Nanobody design against a YdhG-like domain-containing protein

A tryptophan in a loop is the most distinctive residue of this site on the target, a YdhG-like domain-containing protein. The binder is a nanobody (VHH), and both chains are numbered sequentially, not by an antibody scheme. Structures and outcomes alike are computed rather than measured, each effect coming from a comparison of predicted interfaces.

Target sequence: MTTQEVDAWMDRYDNPKREVVQRVRHILLAADDRIDECIKWDTPTFLYKGNLASFYPNSLDHVTLVFHHGQRIPGKFSRLEDDGGERRIMRIASFEEAEELRDEIEEIVQAWIRLREGAASERVR

Starting binder sequence: QLQLVESGGGLVQAGGSMRLSCAASRNIEQFATGWHRQAPGKQRELVAKILGGSTDYADSVKGRFTISRDNTKNTVYLQMNSLKVEDTAVYYCAAYDFDEDEQYWGQGTQVTVSS

Folding the sequences together gives this model.
């Protein structure tokens, strides 16, 4: 099971931000039942009909959540940082900050799902 | 298919520097790219990865190694400074296509750090 892979990854993740990563993971999965998780490129990755986001978990000061197609996600999201390309980055320093970002993360997830549902409908899948 | 070819490895004294290059057979703009290494008797481990402008490093190399890439040359680089004997390993270039869920590996280049 892909959740078992991420659970195993979390068990061996030795970083002061482990609880923040776990909290953000929970928020992403709870935002919509259609979001799946797995390990890709040695990091937790969240997906629905394509990769939504992955953790870059090596910082000791914050959690980095990378939205691989963030430019394409419709909406205005104040906490997404533009890196000059298609990707967008969210940096989360604490459990409390993850809770403050819950609504924005949920809005991003829902916008992603609508984007992917629209693309699937156009292809007459 | 994507082919990756590493170069730049060899023998270096502790405290020295070395730059690895990884030439890709086609444009790598859409790929996550990075370097892994495998020391004798150990598991292959991530050293550094780069996706867009974001970089990520193993704790053991932070501050000493720098990953970069030149999309116009389809090349990924690993600058290794302040080398230690424990950095001795075969270094592999890797690329990953999140859209196609495809992993690509080079053949590896040996880096040997002598005391």
């Amino acid at each position: 099971m892909t959740t078992q892979e991420v659970d195993a990854w979390m068990d061996r993740y030795d970083n002061p931000k482990r609880e923040v990563v776990q909290r953000v993971r929970h928020i992403l999965l709870a935002a919509d039942d259609r979001i799946d998780e797995c390990i890709k490129w040695d990091t937790p990755t969240f997906l629905y009909k394509g990769n939504l986001a992955s953790f870059y978990p090596n910082s000791l000061d914050h959690v980095t959540l990378v939205f691989h197609h963030g430019q394409r996600i419709p909406g205005k999201f104040s906490r997404l940082e533009d890196d000059g390309g298609e990707r967008r980055i969210m940096r989360i320093a604490s459990f409390e900050e993850a809770e403050e970002l819950r609504d924005e993360i949920e809005e991003i997830v829902q916008a992603w799902i609508r984007l992917r549902e629209g693309a699937a409908s156009e292809r007459v899948r | 298919q994507l082919q990756l070819v590493e170069s730049g490895g060899g023998l270096v004294q502790a405290g020295g520097s070395m730059r690895l290059s990884c030439a890709a057979s086609r444009n790598i703009e859409q790929f996550a790219t990075g370097w892994h290494r495998q020391a004798p008797g150990k598991q292959r481990e991530l050293v550094a990865k780069i996706l867009g402008g974001s970089t990520d490093y193993a704790d053991s190399v932070k501050g000493r190694f720098t990953i970069s890439r030149d999309n116009t040359k389809n090349t990924v680089y690993l600058q290794m400074n302040s080398l230690k004997v424990e950095d001795t390993a075969v270094y592999y270039c890797a690329a990953y296509d999140f859209d196609e869920d495809e992993q690509y590996w080079g053949q590896g280049t040996q880096v040997t750090v002598s005391s």

That tryptophan, target W41, starts out surrounded by binder A32, K49, Y96 and Q103. In CDR2, binder L51 lies against target Y56 and R87. In CDR3, binder F98 meets target N51 and H68, and binder D101 forms a salt bridge with target K40. Each design is made from, and compared with, the best so far, called the reference. All edits are to the binder.

With G34H/G53E, the modelled interface deteriorates sharply. In the reference, G34 of CDR1 only grazes target W41, and the backbone of G53 in CDR2 hydrogen-bonds to target D83. The edited binder cannot be placed reliably. Crowding by the histidine or repulsion between the glutamate and D83 could be responsible.

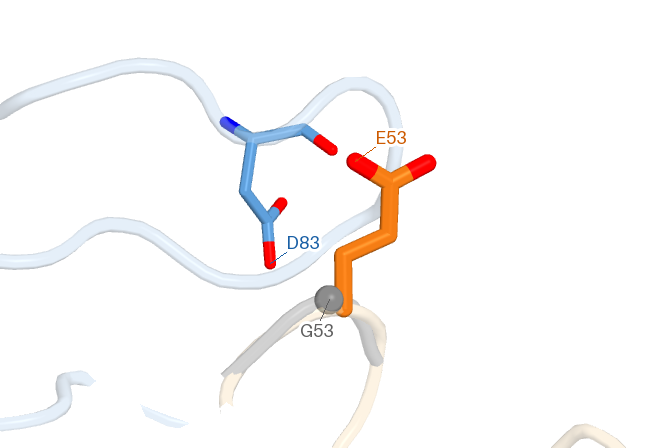
G53E beside target D83, with the old residue in gray, the new one in orange and the target in blue. In every panel, a dashed line is a polar contact in that particular model; a bond that most other predictions lack is treated as absent in the text.

The G53D/A94R design is predicted to bind better and becomes the reference. R94 in CDR3 rests against target W41, which alanine hardly reached, although binder Q103 loses its hydrogen bond to that tryptophan. D53 gives up the backbone hydrogen bond to target D83 and brings a like charge near it. These mixed changes do not explain the gain, and neither edit can be credited alone.

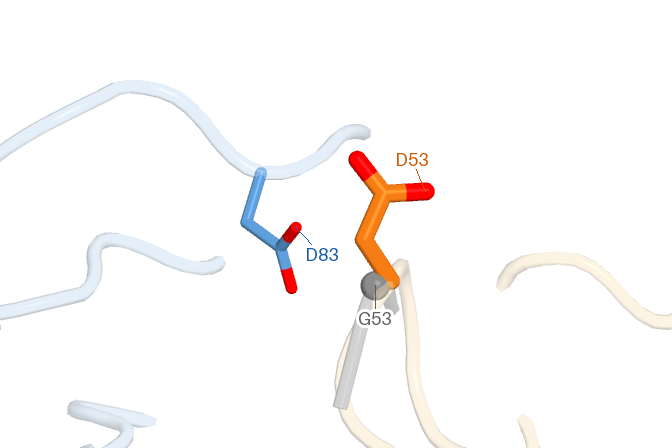
G53D and target D83, with the old binder laid onto the new pose.

K49F makes the modelled interface deteriorate severely. The CDR2 lysine lies along target W41 and hydrogen-bonds to its backbone, whereas the phenylalanine version finds no dependable position. Lysine combines a flexible hydrocarbon stem with a hydrogen-bond donor at the tip, and a rigid ring probably cannot fill both roles.

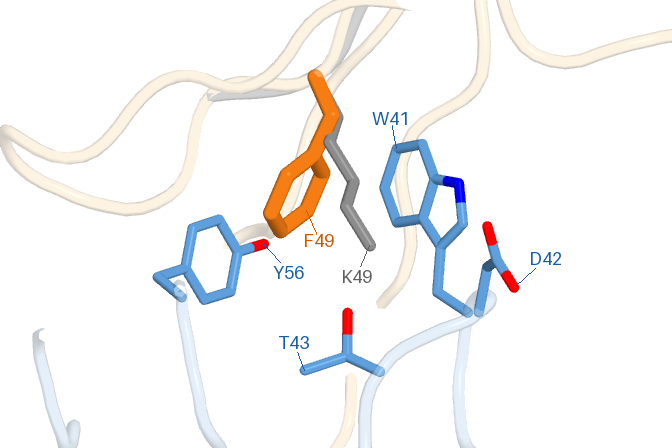
K49F among target W41, D42, T43 and Y56.

The pair K49Y/A95I is predicted to bind far worse. It removes the same lysine and enlarges CDR3 residue A95, which only brushes target W41, and no trustworthy complex emerges. Tyrosine's hydroxyl may be no substitute for the lysine's amine, though the isoleucine could also contribute.

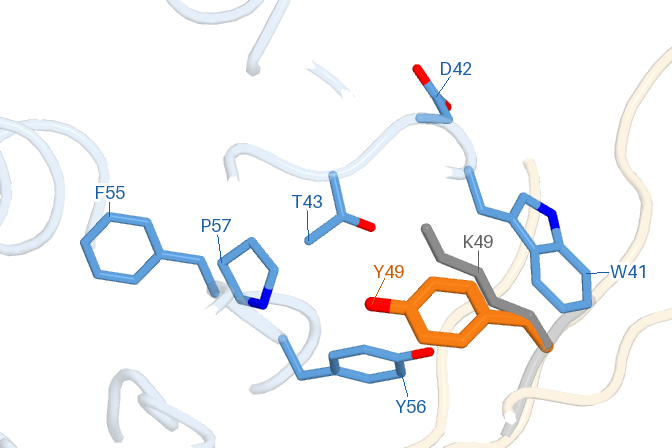
K49Y with target W41, D42, T43 and Y56 nearby.

For E29H/D99L, predicted binding is much worse. In the reference, the backbone of E29 in CDR1 hydrogen-bonds to target R87, while D99 in CDR3 touches and hydrogen-bonds to target H69, close to the like charge of target E86. Leucine removes both the charge and the side chain's ability to hydrogen-bond, but with the new placement uncertain, the loss cannot be traced to either edit.

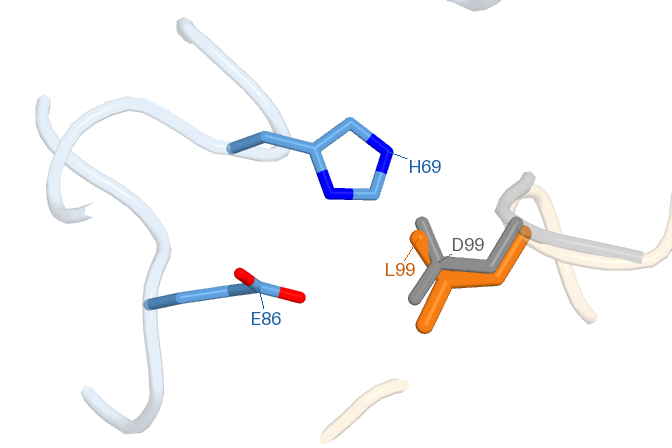
D99L near target H69 and E86.

L51F/D53G brings a steep deterioration of the modelled interface. Binder L51 had nestled among target Y56, V66 and R87, and the edited binder has no well-defined position. Restoring glycine removes a negative charge beside target D83, which ought to be harmless, so an ill-fitting phenylalanine is the likelier cause, though it is not tested alone.

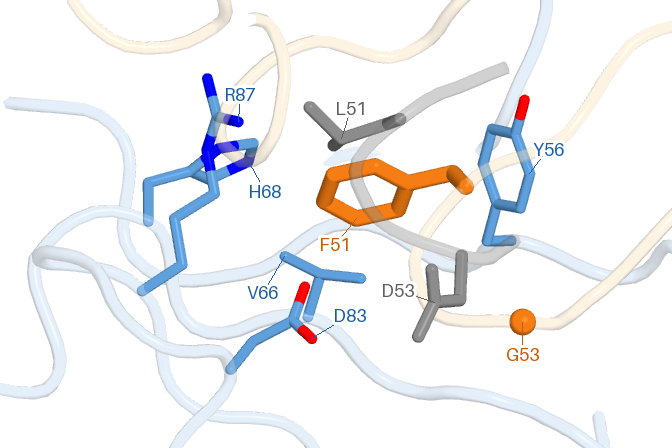
L51F/D53G with target Y56, V66, D83 and R87.

The L51V/D56T design is predicted to bind far worse. Valine shortens the side chain that reaches target Y56, V66 and R87, and threonine replaces a CDR2 aspartate resting on target N58. The new contacts are too uncertain to read, but both edits may loosen the fit of CDR2.

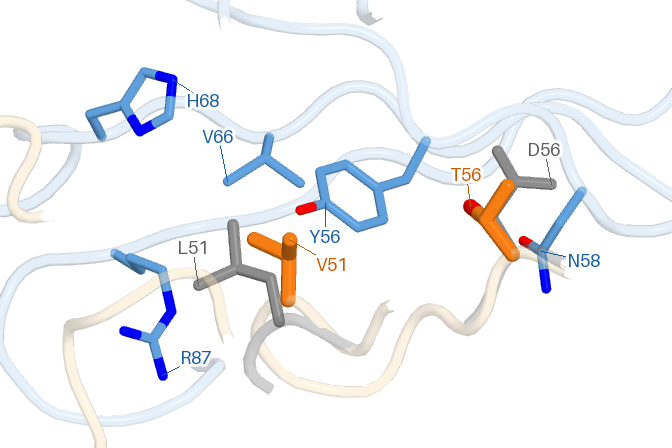
L51V/D56T with target Y56, N58, V66 and R87.

Under A32Y/G52D, the modelled interface deteriorates greatly. A32 in CDR1 sits against target W41, and G52 in CDR2 skims target D83 and R87. The edited binder does not dock convincingly, perhaps because tyrosine overfills the space of a methyl group, or because the new aspartate is unwelcome near D83.

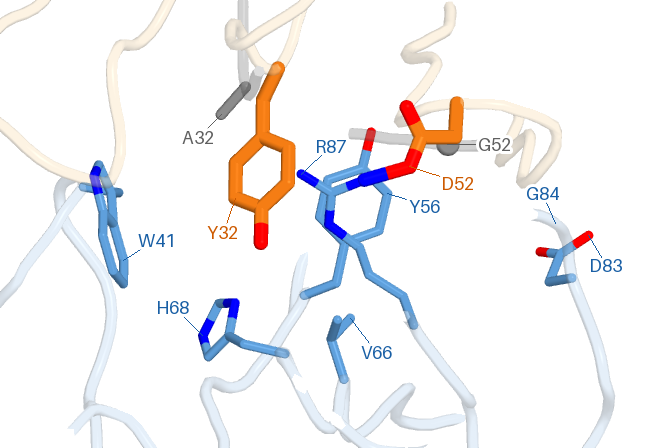
A32Y/G52D with target W41, Y56, D83 and R87.

G34L on its own gives much worse predicted binding. Glycine makes only glancing contact with target W41, yet adding a hydrophobic side chain leaves the complex without a credible arrangement. Together with the earlier histidine design, this suggests there is little room at binder position 34.

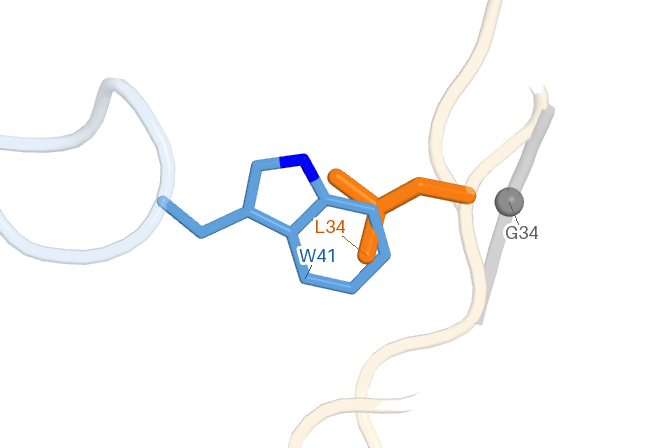
G34L next to target W41.

With Q30F/T33V, the binder is predicted to bind far worse. Both CDR1 residues are marginal in the reference, Q30 just reaching target R87 and T33 just reaching target W41. Making them nonpolar yields no reliable placement, a result that such faint contacts do not explain.

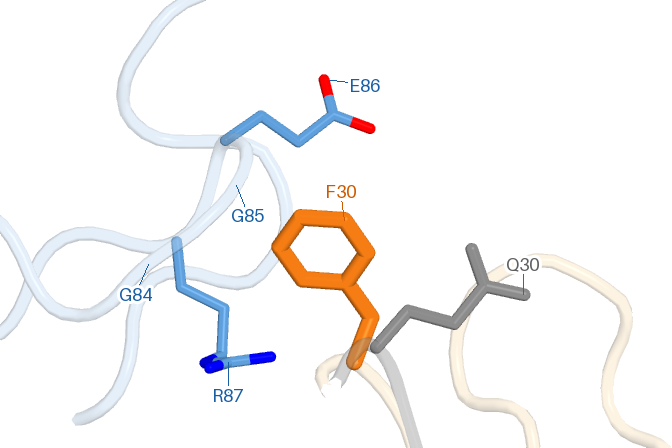
Q30F beside target G84, G85, E86 and R87.

D99V/Q103E improves the modelled interface, and both CDR3 edits are carried forward. V99 stays against target H69, giving up the aspartate's hydrogen bond but also removing a negative charge near target E86. Neither glutamine nor glutamate at binder position 103 holds a consistent contact in this comparison. Relief of repulsion is plausible but unproven: the edits come together, and the design containing D99L shed the same charge and fared badly.

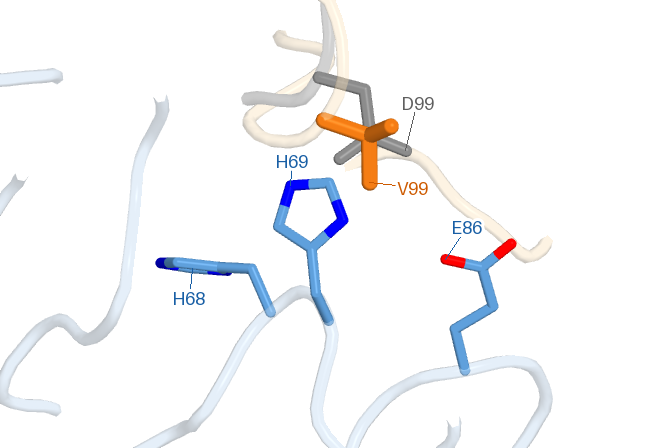
D99V with target H68, H69 and E86.

The L51W design is predicted to bind worse. Tryptophan keeps the contact with target Y56 but trades target V66 and R87 for target T43, S54 and H68. Binder E29 also loses its backbone hydrogen bond to R87. Binder F98 gains contact with T43 and some like-charge pairings disappear, but these apparently do not make up for the leucine's fit.

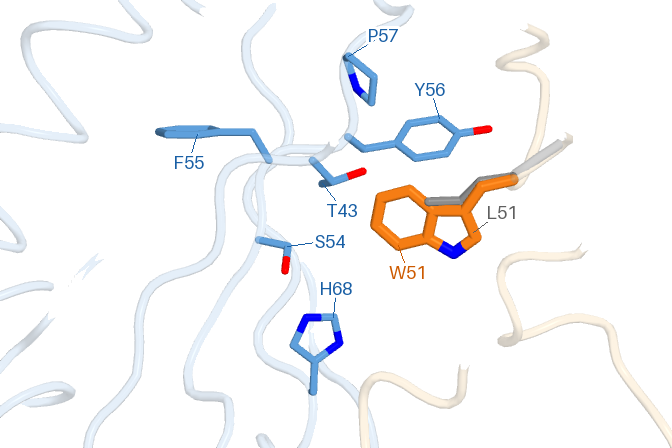
L51W among target T43, S54, Y56 and H68.

Y96F leaves the modelled interface essentially unchanged, and the reference keeps its tyrosine. The CDR3 ring still lies on target W41, though it no longer touches target K40. In this setting the hydroxyl seems to add little.

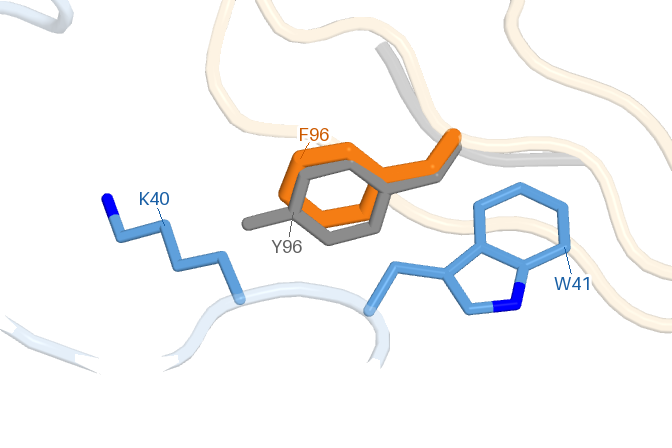
Y96F beside target K40 and W41.

With R94A, the modelled interface improves, making this design the reference. The restored alanine now contacts target W41 as the arginine did, and the binder shifts on the target. Binder Q30 settles against target R87, binder L51 moves from R87 to target T43, and binder S54 meets target N58. Binder E29 loses its backbone hydrogen bond to R87, while binder D53 moves clear of target D83. Arginine is therefore unnecessary here, and the smaller residue may allow a better seating.

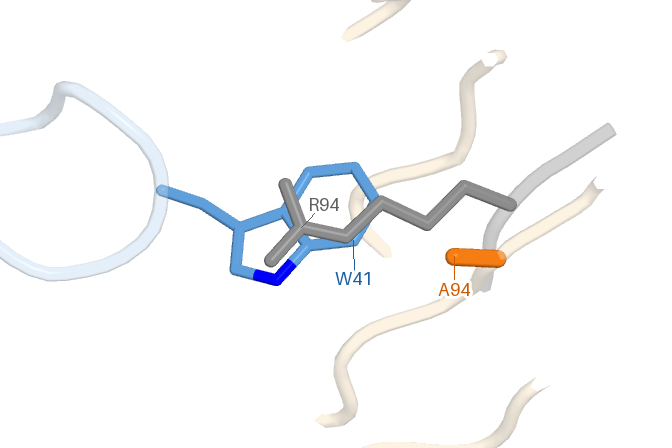
R94A next to target W41.

F98L is predicted to bind far worse. In the reference, this CDR3 phenylalanine spans target T43 and H68, and its backbone hydrogen-bonds to target N51. Leucine retains that bond and the H68 contact but loses T43. Hydrophobicity alone appears insufficient without the reach and flat face of the ring.

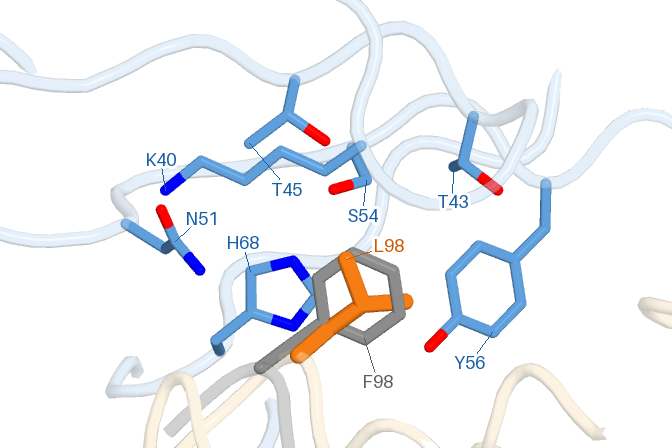
F98L among target T43, N51 and H68.

The modelled interface deteriorates with S54D/Y96L. In CDR2, D54 lies against target Y56, whereas serine met target N58. L96 still touches target W41 but lacks the tyrosine's contact with target K40 and the hydrogen bond it now makes to target N51. Despite new contacts elsewhere, such as binder L46 on W41, binder L51 and F98 both come away from target T43. Either edit could be behind the loss.

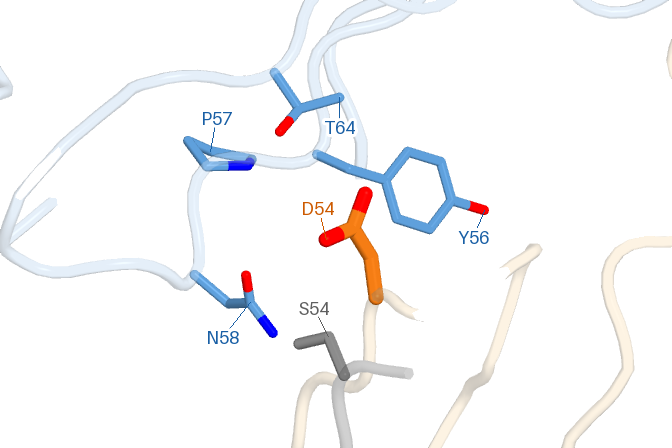
S54D near target Y56, P57 and N58.

For F98G, predicted binding is much worse. The backbone hydrogen bond to target N51 survives, but the ring's contacts with target T43 and H68 vanish. The binder shifts, its L51 sliding from T43 back toward target V66 and R87. Since both leucine and glycine keep the backbone bond, the value of F98 most likely lies in its side chain.

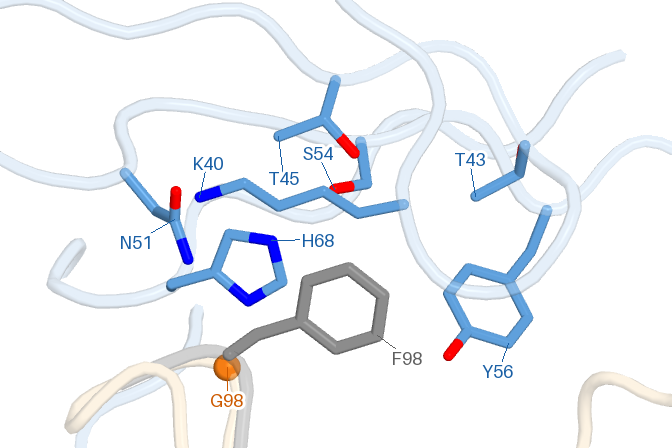
F98G with target T43, N51 and H68.

The L51N/Y96F design is predicted to bind worse. The new asparagine hydrogen-bonds to target T43 and Y56 and still rests on Y56, but loses leucine's packing against T43. F96 keeps target K40 and W41 while losing the hydrogen bond to target N51. Y96F was neutral before, which points to a cost of making binder position 51 polar, although the tyrosine had no such hydrogen bond to lose then.

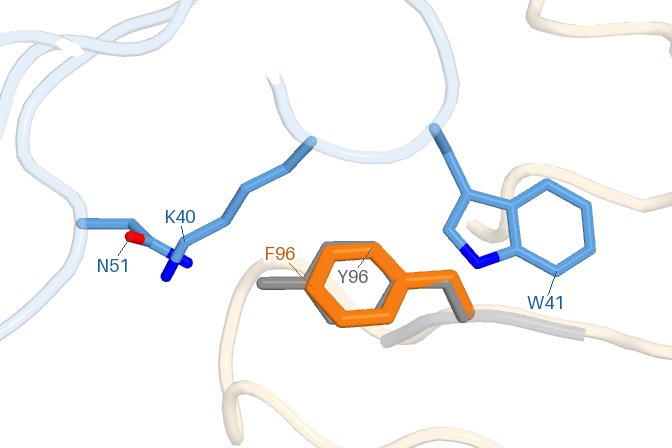
Y96F with target K40, W41 and N51.

L51Y/D101N causes the modelled interface to deteriorate. Y51 touches target Y56, H68 and R87 and hydrogen-bonds to H68, but both it and binder F98 lose target T43. In CDR3, N101 reduces the salt bridge with target K40 to a hydrogen bond. The bulkier ring, the missing charge or both may be responsible.

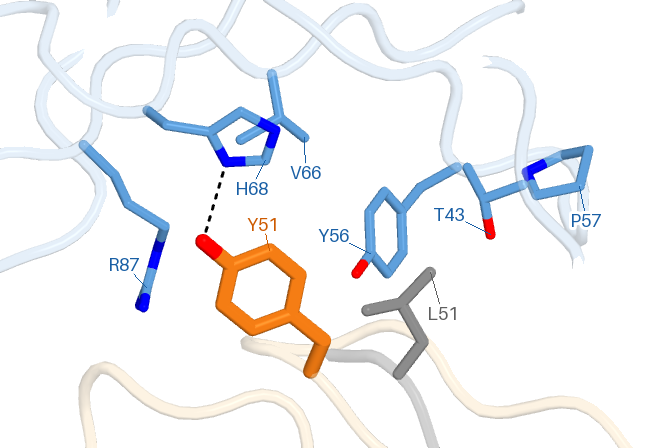
L51Y among target T43, Y56, H68 and R87.

The best design overall is the reference reached with R94A, which differs from the start by G53D/D99V/Q103E. It is predicted to bind far better than the starting binder, and its interface is modelled with confidence.

Final binder sequence: QLQLVESGGGLVQAGGSMRLSCAASRNIEQFATGWHRQAPGKQRELVAKILGDSTDYADSVKGRFTISRDNTKNTVYLQMNSLKVEDTAVYYCAAYDFVEDEEYWGQGTQVTVSS

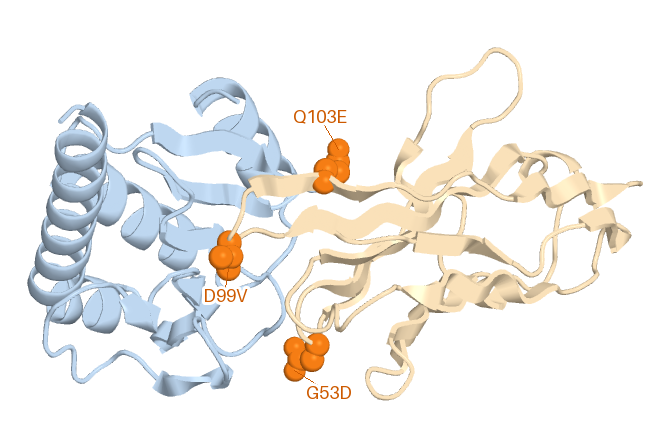
The whole final complex, with the target in pale blue, the binder in pale orange and the side chains that differ from the start as orange spheres.

The predictions favor a binder that encloses target W41 without crowding it. In the final complex, binder A32, H36, K49, A94, Y96 and E103 all touch that residue, with E103 also hydrogen-bonding to it. Lysine is preferred at position 49, where it hydrogen-bonds to target T43 and the backbone of target W41 and D42. Small residues appear to suit binder positions 32, 34 and 94, and an aromatic ring position 96.

Around target T43, Y56 and H68, the predictions favor phenylalanine at binder position 98 and leucine at 51. Every design with a larger, smaller or polar residue at 51 fares worse, though only tryptophan is tested alone. At the edges, the favored binder keeps D101 paired with target K40, sets V99 against target H68 and H69, and has D53 hydrogen-bonded to target N58, away from target D83. The edits to avoid, on these predictions, are aromatic rings at binder positions 49 and 51, added bulk at 34 and removal of the ring at 98.